# Shaping a minibinder against a DUF995 protein

A tryptophan in one of the target's strands marks this binding site, flanked by arginines and lying close to a short helix that displays a proline and a leucine. The target is a DUF995 domain-containing protein from a Rhodocyclaceae bacterium, and the binder is a 91-residue minibinder. The structures here are models, so every effect on binding is a prediction, not a measurement.

Target sequence: MNSLRAVAAVSATLLVLMGCAQTGRGPSAADGTPMSAPELLQLLTSGQDFERQGADGATSTWHFVRDGTVSASGVGVAAEGRWRIAGDRYCLRWVENAEAERCFRAYRQGDSVFALEGLDGEAAGTLTTRH

Starting binder: QHEHEHEHEHEENIERILRNAPPWFRRMYEELAENGVSPRDQLLFYRYIKNDEERREFFRRQLPDYLEDARRRRRSRSRSRSRSRRRLLNQ

Predicted starting complex, target first:
């Protein structure tokens, strides 16, 4: 009886650890190929528009310009800001919240789809090219 | 077999590019190499800028921030070791 209880307790502990790890990273980012800084530059300055889907599912259209500006527009929403490359990440500062820089890694998941990951490893939605 | 060929090929390609490169590109390459940028990424940067003067100028503007992040990564590695030691000592 006591041995069965000890085994069950260990099993429950392992399940908790696996669950926490899964919530921290999301499988979709792990399934893609990480992009380096020059690949990000090539993608973002390609002249393409992007559909940005946030982690909450909200969508908007983003455009990155070679002068370091970025714009986003959606239904009744528009924002402008600046972007830069830092390491293998791109970083954003929106005019309305210029003190809060957000940085993301991108993972290529297909010809047109790029999963985004924040600094803490959290899933941050996707960029999809429009062609 | 193919992996060692790819790395040697990248280094050889960079050496060819540098022989004919203007001084500003050679200086940029030296900064990239000093900060641990791989030969593969150096070639990808070159490919990005070689035929597009607007891309070349844009990349030159990004370079200081990119290099500062590379230096921060080196300092962050050192601080990460210190932070890990502090966590152990505080536990």
């Amino acid at each position: 009886m006591n041995s069965l209880r000890a085994v069950a307790a260990v099993s429950a502990t392992l399940l908790v650890l696996m669950g926490c790890a899964q919530t921290g990273r999301g499988p979709s980012a792990a399934d893609g190929t990480p992009m380096s800084a020059p690949e990000l530059l090539q993608l973002l300055t390609s002249g393409q528009d992007f559909e940005r889907q946030g982690a909450d599912g909200a969508t908007s259209t983003w455009h990155f310009v070679r002068d370091g500006t970025v714009s986003a527009s959606g239904v009744g929403v528009a924002a402008e800001g600046r972007w830069r490359i830092a390491g293998d990440r791109y970083c954003l500062r929106w005019v309305e919240n210029a003190e809060a820089e957000r940085c993301f890694r991108a993972y290529r998941q297909g010809d047109s789809v790029f999963a985004l990951e924040g600094l803490d490893g959290e899933a941050a939605g996707t960029l999809t090219t429009r062609h | 077999q193919h992996e060692h060929e790819h790395e040697h090929e990248h280094e050889e390609n960079i050496e060819r590019i540098l022989r004919n490169a203007p001084p500003w590109f050679r200086r940029m390459y030296e900064e990239l190499a000093e900060n641990g940028v791989s030969p593969r990424d150096q070639l990808l940067f070159y490919r990005y800028i070689k035929n597009d003067e607007e891309r070349r100028e844009f990349f030159r503007r990004q370079l200081p921030d990119y290099l500062e992040d590379a230096r921060r990564r080196r300092r962050s590695r050192s601080r990460s070791r210190s932070r890990s030691r502090r966590r152990l000592l505080n536990q």

The binder's third helix lays Leu44, Phe45 and Tyr48 against the target helix, around Pro38 and Leu41. Its fourth helix runs past the target's Arg66 loop and the strand carrying Trp83. Each mutant is built from the incumbent, the best design so far, and compared with it. All mutations are in the binder.

## The Trp83 patch and the target helix

The first mutant combines Phe58 to Glu with Asp69 to Glu, and it is a poorer predicted binder. Phe58 rests against the target's Leu41, Thr45, Arg66, Asp67 and Trp83, while Asp69 lies against target Ala86. The mutant cannot be placed on the target with confidence. A carboxylate is probably ill suited to a partly greasy patch that already has an aspartate beside it.

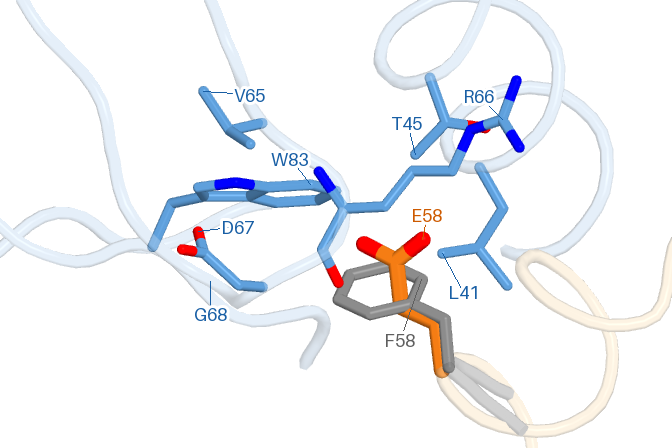
Phe58 to Glu, overlaid on the earlier pose near target Leu41, Arg66 and Trp83, with the old side chain gray, the new one orange and target residues blue. The close-ups each come from a single predicted structure, whose polar contacts are dashed; only those that persist from model to model count as bonds in the text.

Asp41 to Glu with Asp52 to Asn makes the design far less likely to bind, by the model. Asp41 hydrogen-bonds to target Ser36 and touches Pro38, close to the like-charged Asp88. Asp52 only grazes target Arg66. No reliable pose emerges. The longer acid may fit badly, or removing a negative charge near Arg66 may matter.

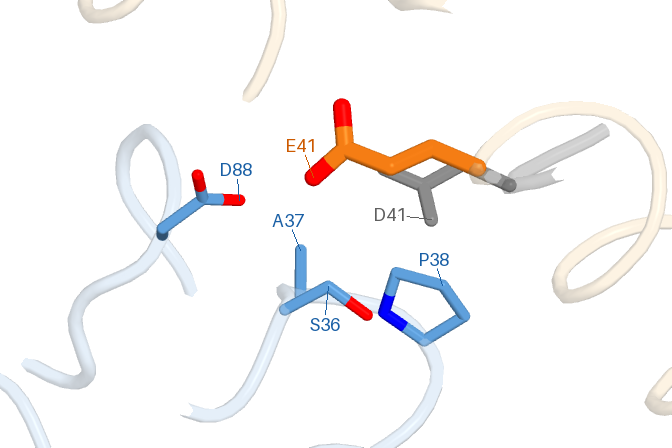
Asp41 to Glu beside target Ser36, Pro38 and Asp88.

Changing Phe58 and Arg61 both to Tyr gives a poorer predicted binder, with an uncertain placement. Arg61 donates a hydrogen bond to the backbone of target Arg66, which tyrosine may be unable to reproduce. At position 58, the added hydroxyl needs both room and a polar partner.

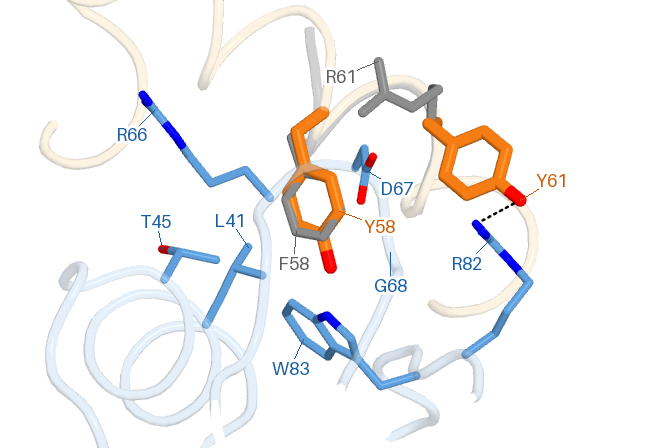
Phe58 to Tyr and Arg61 to Tyr near target Arg66, Asp67 and Trp83.

With Leu44 to Lys and Phe45 to Tyr, binding is less likely, by the model. Leu44 covers the target's Pro38 and Glu39, and Phe45 sits against its Ala37, Pro38 and Leu41. Lysine might seem a natural partner for Glu39, but no dependable complex forms. Both mutations bring polar groups to a mostly nonpolar surface, a plausible cost.

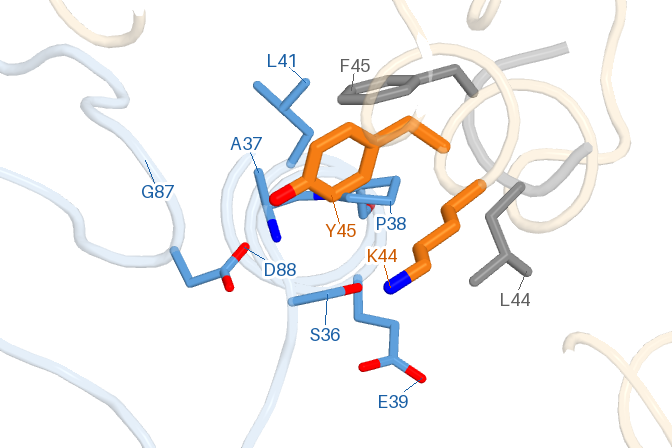
Leu44 to Lys and Phe45 to Tyr, overlaid on the earlier pose by target Ala37, Pro38, Glu39 and Leu41.

Tyr48 to Gln with Phe58 to Trp yields a much poorer predicted binder. Tyr48 leans on target Leu41 and Gln42 and hydrogen-bonds to Thr45. Glutamine gives up that broad ring, while tryptophan asks for more space at position 58. Either could explain why the model finds no convincing pose.

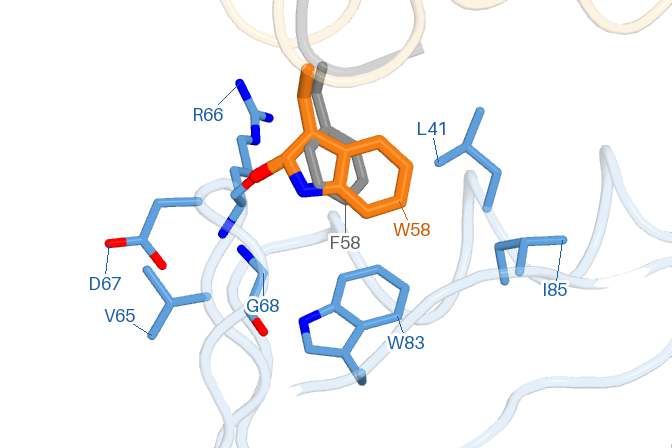
Phe58 to Trp among target Leu41, Arg66, Trp83 and Ile85.

The mutant carrying Phe45 to Ala and Tyr48 to Leu is far less likely to bind, by the model. Its position on the target is unresolved. Both rings cover target Leu41 in the incumbent, so shrinking them together probably strips away much of the nonpolar contact, along with the tyrosine's hydrogen bond.

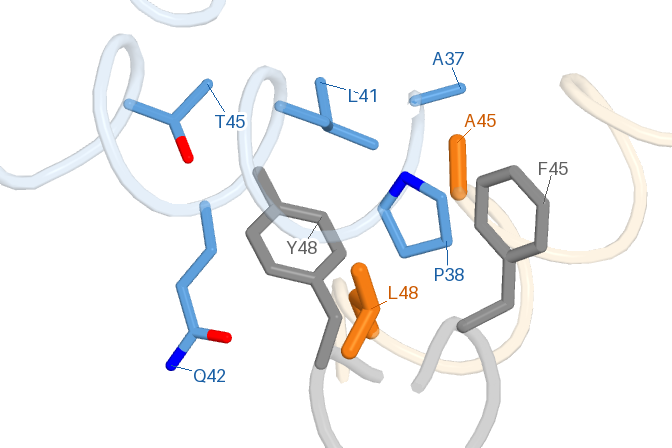
Phe45 to Ala and Tyr48 to Leu facing target Pro38, Leu41, Gln42 and Thr45.

Phe58 to Leu with Arg73 to Gln produces a much better predicted binder. Leu58 touches less of the target than the ring did, keeping Arg66 and Trp83. Position 73 stays peripheral, brushing target Gly87 and Arg89 instead of Gly87 and Asp88.

Elsewhere, binder Arg55 settles against target Leu41 and Gln42, and Tyr48 shifts from Leu41 to Pro38. Binder Asp41 is no longer close to target Asp88, and Leu44 loses touch with Glu39. A compact nonpolar residue at 58 may let the helices seat better, which would fit the results with Glu, Tyr and Trp, though Gln73 could contribute. This mutant becomes the incumbent, with both mutations carried forward.

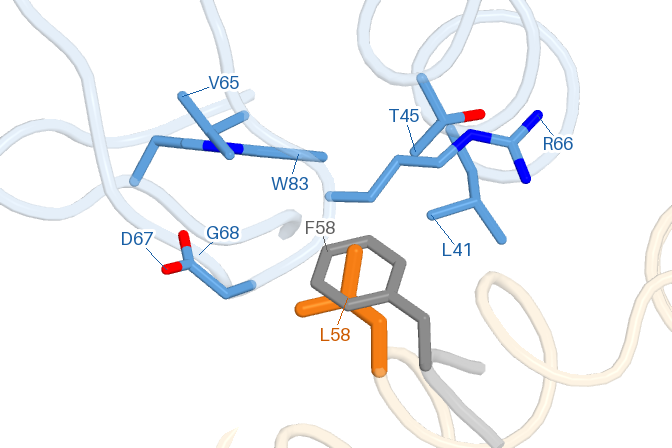
Phe58 to Leu near target Leu41, Arg66 and Trp83.

## Polar contacts along the fourth helix

Arg55 to Lys with Gln62 to Glu leaves a far poorer predicted binder. Arg55 lies along target Leu41, Gln42 and Thr45 and hydrogen-bonds to Thr45. Gln62 touches target Arg84 and bonds to the backbone of Trp83 and Ile85. The mutant has no trustworthy pose. These similar-looking residues differ in useful ways: lysine lacks arginine's flat, multi-donor tip, and glutamate cannot donate a hydrogen bond to a backbone carbonyl as glutamine can.

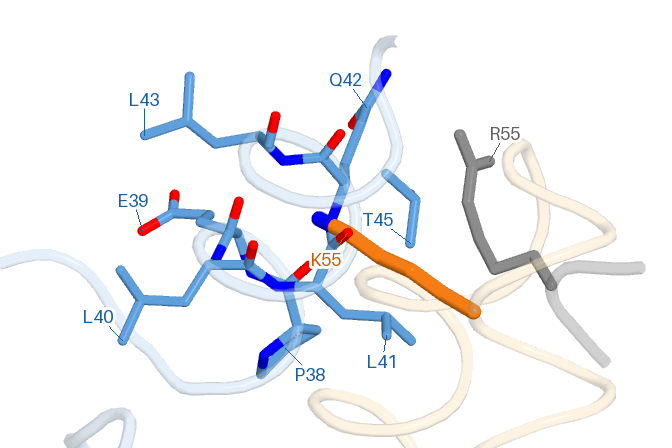
Arg55 to Lys, overlaid on the earlier pose by target Leu41, Gln42 and Thr45.

By the model, Glu54 to Lys with Asp69 to Ala makes binding much less likely. In the incumbent, Glu54 forms a salt bridge with target Arg66, and Asp69 forms one with target Arg84. Reversing one charge and deleting the other removes both pairings, which probably accounts for the lack of a settled pose.

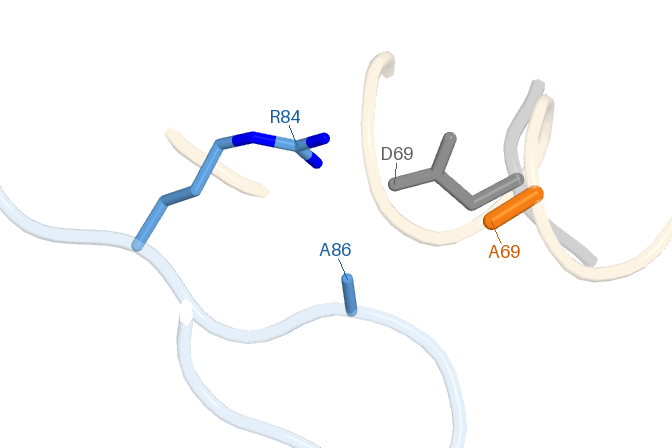
Asp69 to Ala, overlaid on the earlier pose next to target Arg84 and Ala86.

## Around the target's Pro38 and Leu41

Leu44 to Phe with Ile49 to Leu is a much poorer predicted binder. Phe44 keeps the contact with target Pro38 and adds Glu39, while position 49 skims target Leu41 before and after. These contacts do not explain the loss, but they show that touching more of the target is no guarantee of improvement.

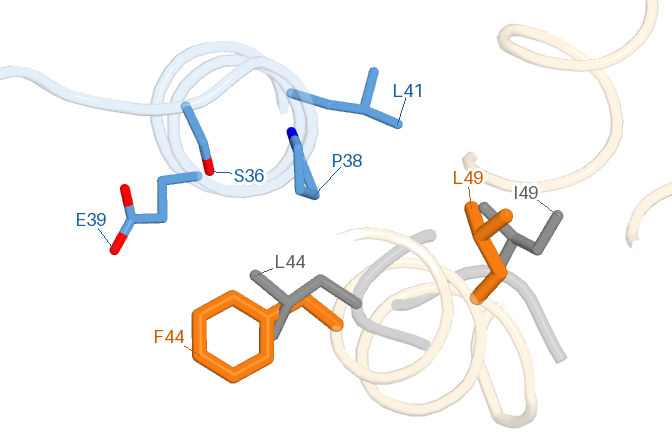
Leu44 to Phe and Ile49 to Leu near target Pro38, Glu39 and Leu41.

Pairing Ile49 to Val with Arg55 to Tyr leaves the design far less likely to bind, by the model, and without a credible pose. Ile49 has only marginal contact with target Leu41, so suspicion falls on position 55. A rigid ring may be unable to follow arginine's path past target Leu41 and Gln42 to Thr45.

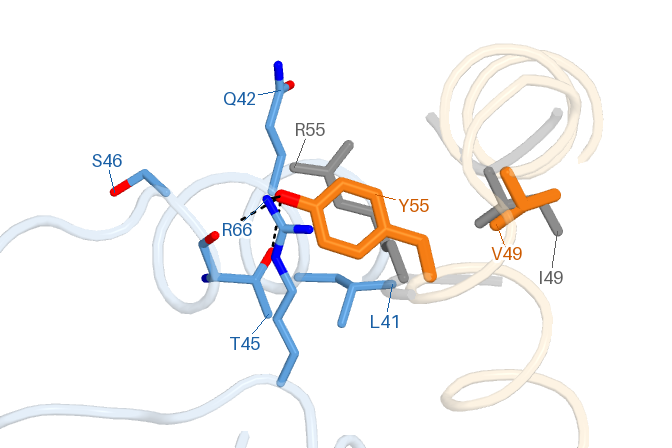
Ile49 to Val and Arg55 to Tyr near target Leu41, Gln42, Thr45 and Arg66.

A poorer predicted binder results from Phe59 to Met with Asp65 to Leu. Phe59 rests on target Leu41 and Ile85, whereas Met59 only grazes Leu41. Leu65, like the aspartate, is barely within reach of target Arg84. Binder Tyr48 moves from target Pro38 back to Leu41 and bonds to Thr45, while Arg55 loses its packing against Leu41 and Gln42. This partial return to the starting arrangement may underlie the decline.

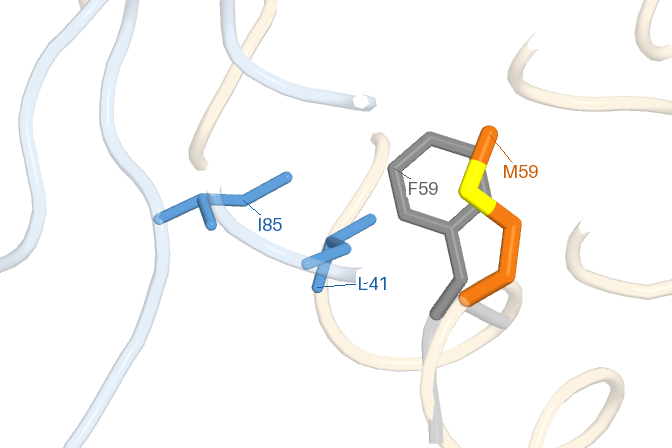
Phe59 to Met beside target Leu41 and Ile85.

Phe45 to Asn with Arg55 to Glu is much less likely to bind, by the model. Phe45 now spans target Ala37, Pro38, Leu41 and Ile85, a surface that a small amide would cover poorly. Glu55 might ease the charge repulsion with target Arg66, but it lacks arginine's reach and hydrogen-bond donors. The model offers no firm placement.

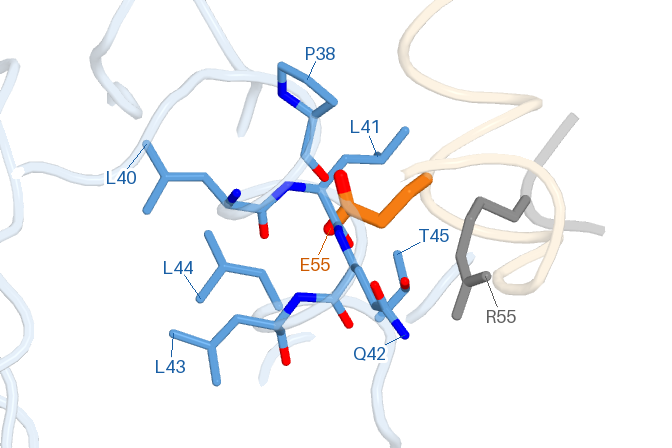
Arg55 to Glu, overlaid on the earlier pose near target Leu41, Gln42 and Thr45.

Phe59 to Leu with Asp65 to Glu gives a better predicted binder. Leu59 lets go of target Ile85 but stays against Leu41. Glu65, one methylene longer than aspartate, now lies along target Arg84 and forms a salt bridge with it. That pairing is a plausible source of the gain, although neither mutation is tested alone. Both pass into the new incumbent.

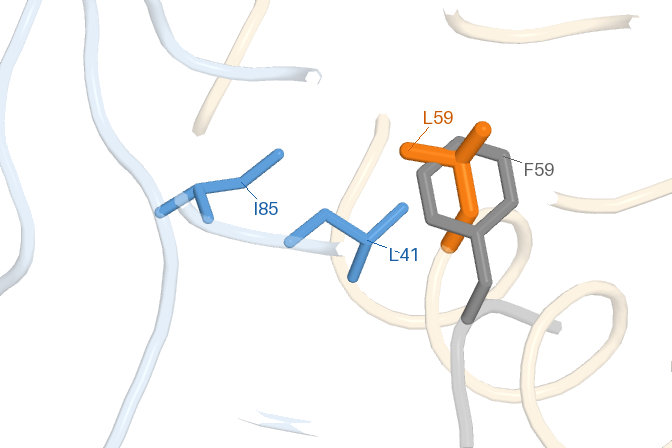
Phe59 to Leu beside target Leu41 and Ile85.

## Tyr48 and the binder's outlying positions

Mutating the binder's Gln42 to Met and Gln91 to Asp makes it more likely to bind, by the model. Neither position has a lasting contact with the target before or after, and binder Asp41 loses its hydrogen bond to target Ser36. The contacts leave the gain unexplained. This mutant takes over as the incumbent.

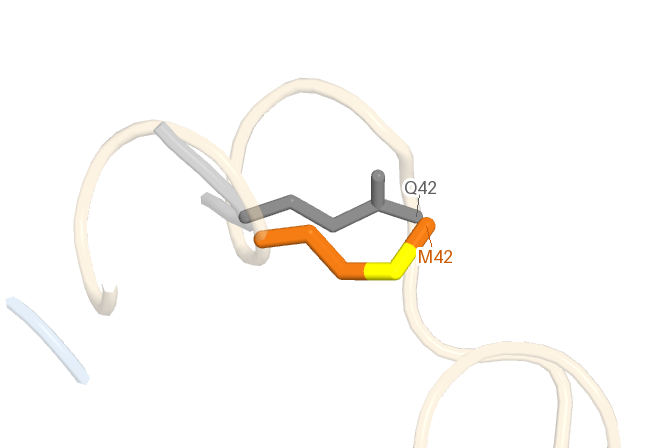
Binder Gln42 to Met, with no target residue close enough to be drawn.

Tyr48 to Leu with Arg86 to Ala is a poorer predicted binder. Tyr48 touches target Pro38 and Gln42 and hydrogen-bonds to Gln42. Leu48 keeps both packing contacts and adds Leu41, but cannot make the hydrogen bond. Binder Arg55 also slips off target Gln42. Position 86 stays clear of the target.

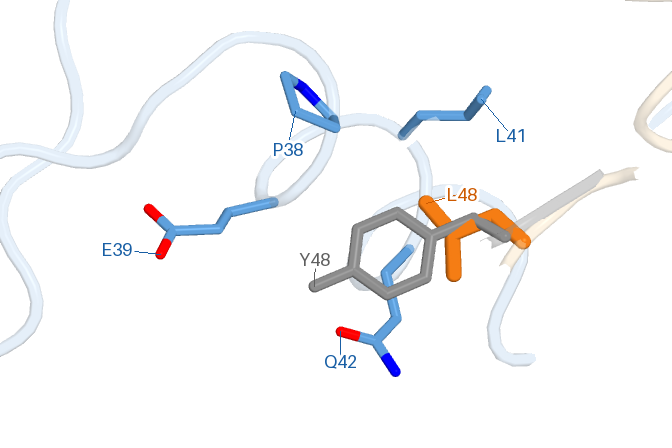
Tyr48 to Leu facing target Pro38, Leu41 and Gln42.

When Ser38 to Thr accompanies Tyr48 to Leu, the design is less likely to bind, by the model. The binder's position 38 makes no stable target contact, and the changes around Leu48 and Arg55 repeat. The same result with a different remote mutation suggests that losing the tyrosine is responsible, perhaps because extra nonpolar contact cannot replace its hydrogen bond.

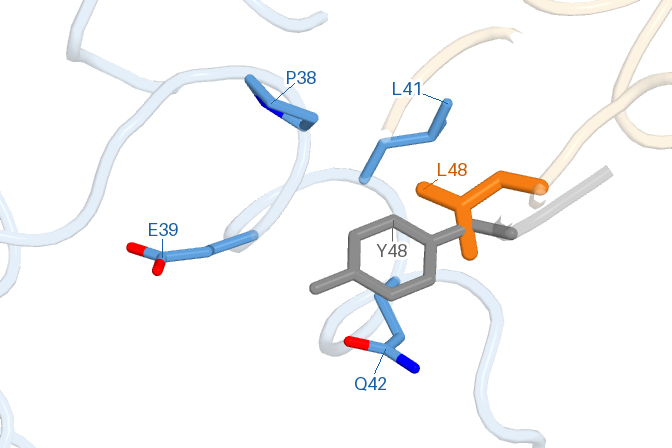
Tyr48 to Leu near target Pro38, Glu39, Leu41 and Gln42.

His2 to Thr with Glu30 to Arg is about as likely to bind as the incumbent, by the model. These positions, in the binder's first and second helices, make no persistent contact with the target in either design. The incumbent stays.

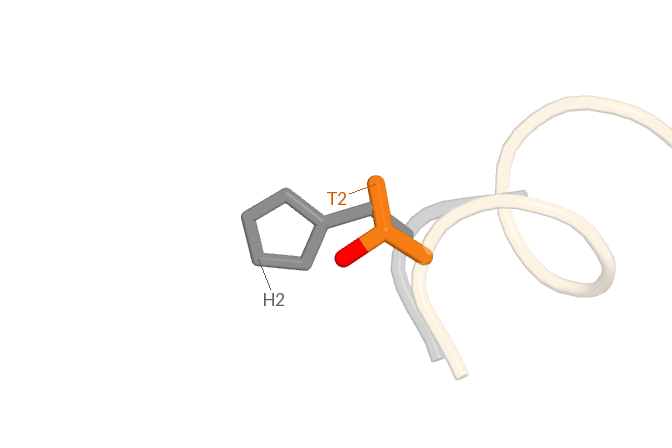
His2 to Thr, with no target residue near enough to be shown.

## What the target wants

The best design carries Gln42 to Met, Phe58 to Leu, Phe59 to Leu, Asp65 to Glu, Arg73 to Gln and Gln91 to Asp. It is a far better predicted binder than the starting design, and its interface is modeled with confidence.

Final binder: QHEHEHEHEHEENIERILRNAPPWFRRMYEELAENGVSPRDMLLFYRYIKNDEERRELLRRQLPEYLEDARRQRRSRSRSRSRSRRRLLND

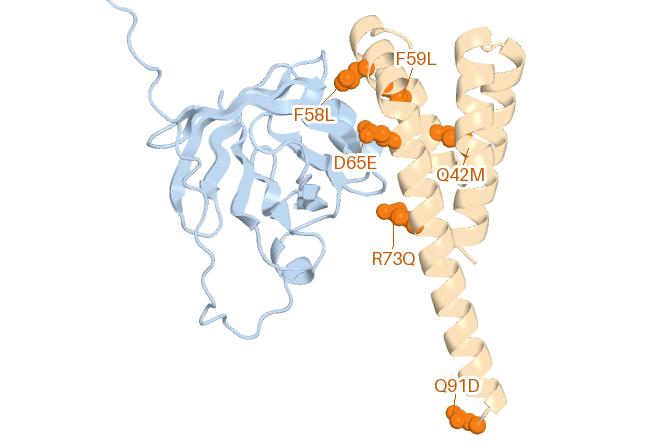
The whole final complex, with the target pale blue, the binder pale orange and side chains that differ from the start as orange spheres.

The predictions favor a closely fitted nonpolar center. The binder's Leu44 and Phe45 cover the target helix around Pro38, Leu59 meets target Leu41, and Leu58 rests against target Arg66 and Trp83. Binder Tyr66, never varied, covers target Ala37, Ile85 and Ala86.

Around that center, they favor hydrogen bonds from the binder's Tyr48 to target Gln42, Arg55 to target Thr45, and Gln62 to the backbone of the Trp83 strand. They also favor acids facing the target's arginines: binder Asp52 and Glu54 at Arg66, and Glu65 and Asp69 at Arg84. Binder Arg40, also untested, pairs with target Glu39.

Because mutations come in pairs, individual assignments remain inferences. Still, the predictions argue against large rings or an acid at binder position 58, small or polar residues at 45, replacing Tyr48 or Arg55, and removing the acids that meet the target's arginines.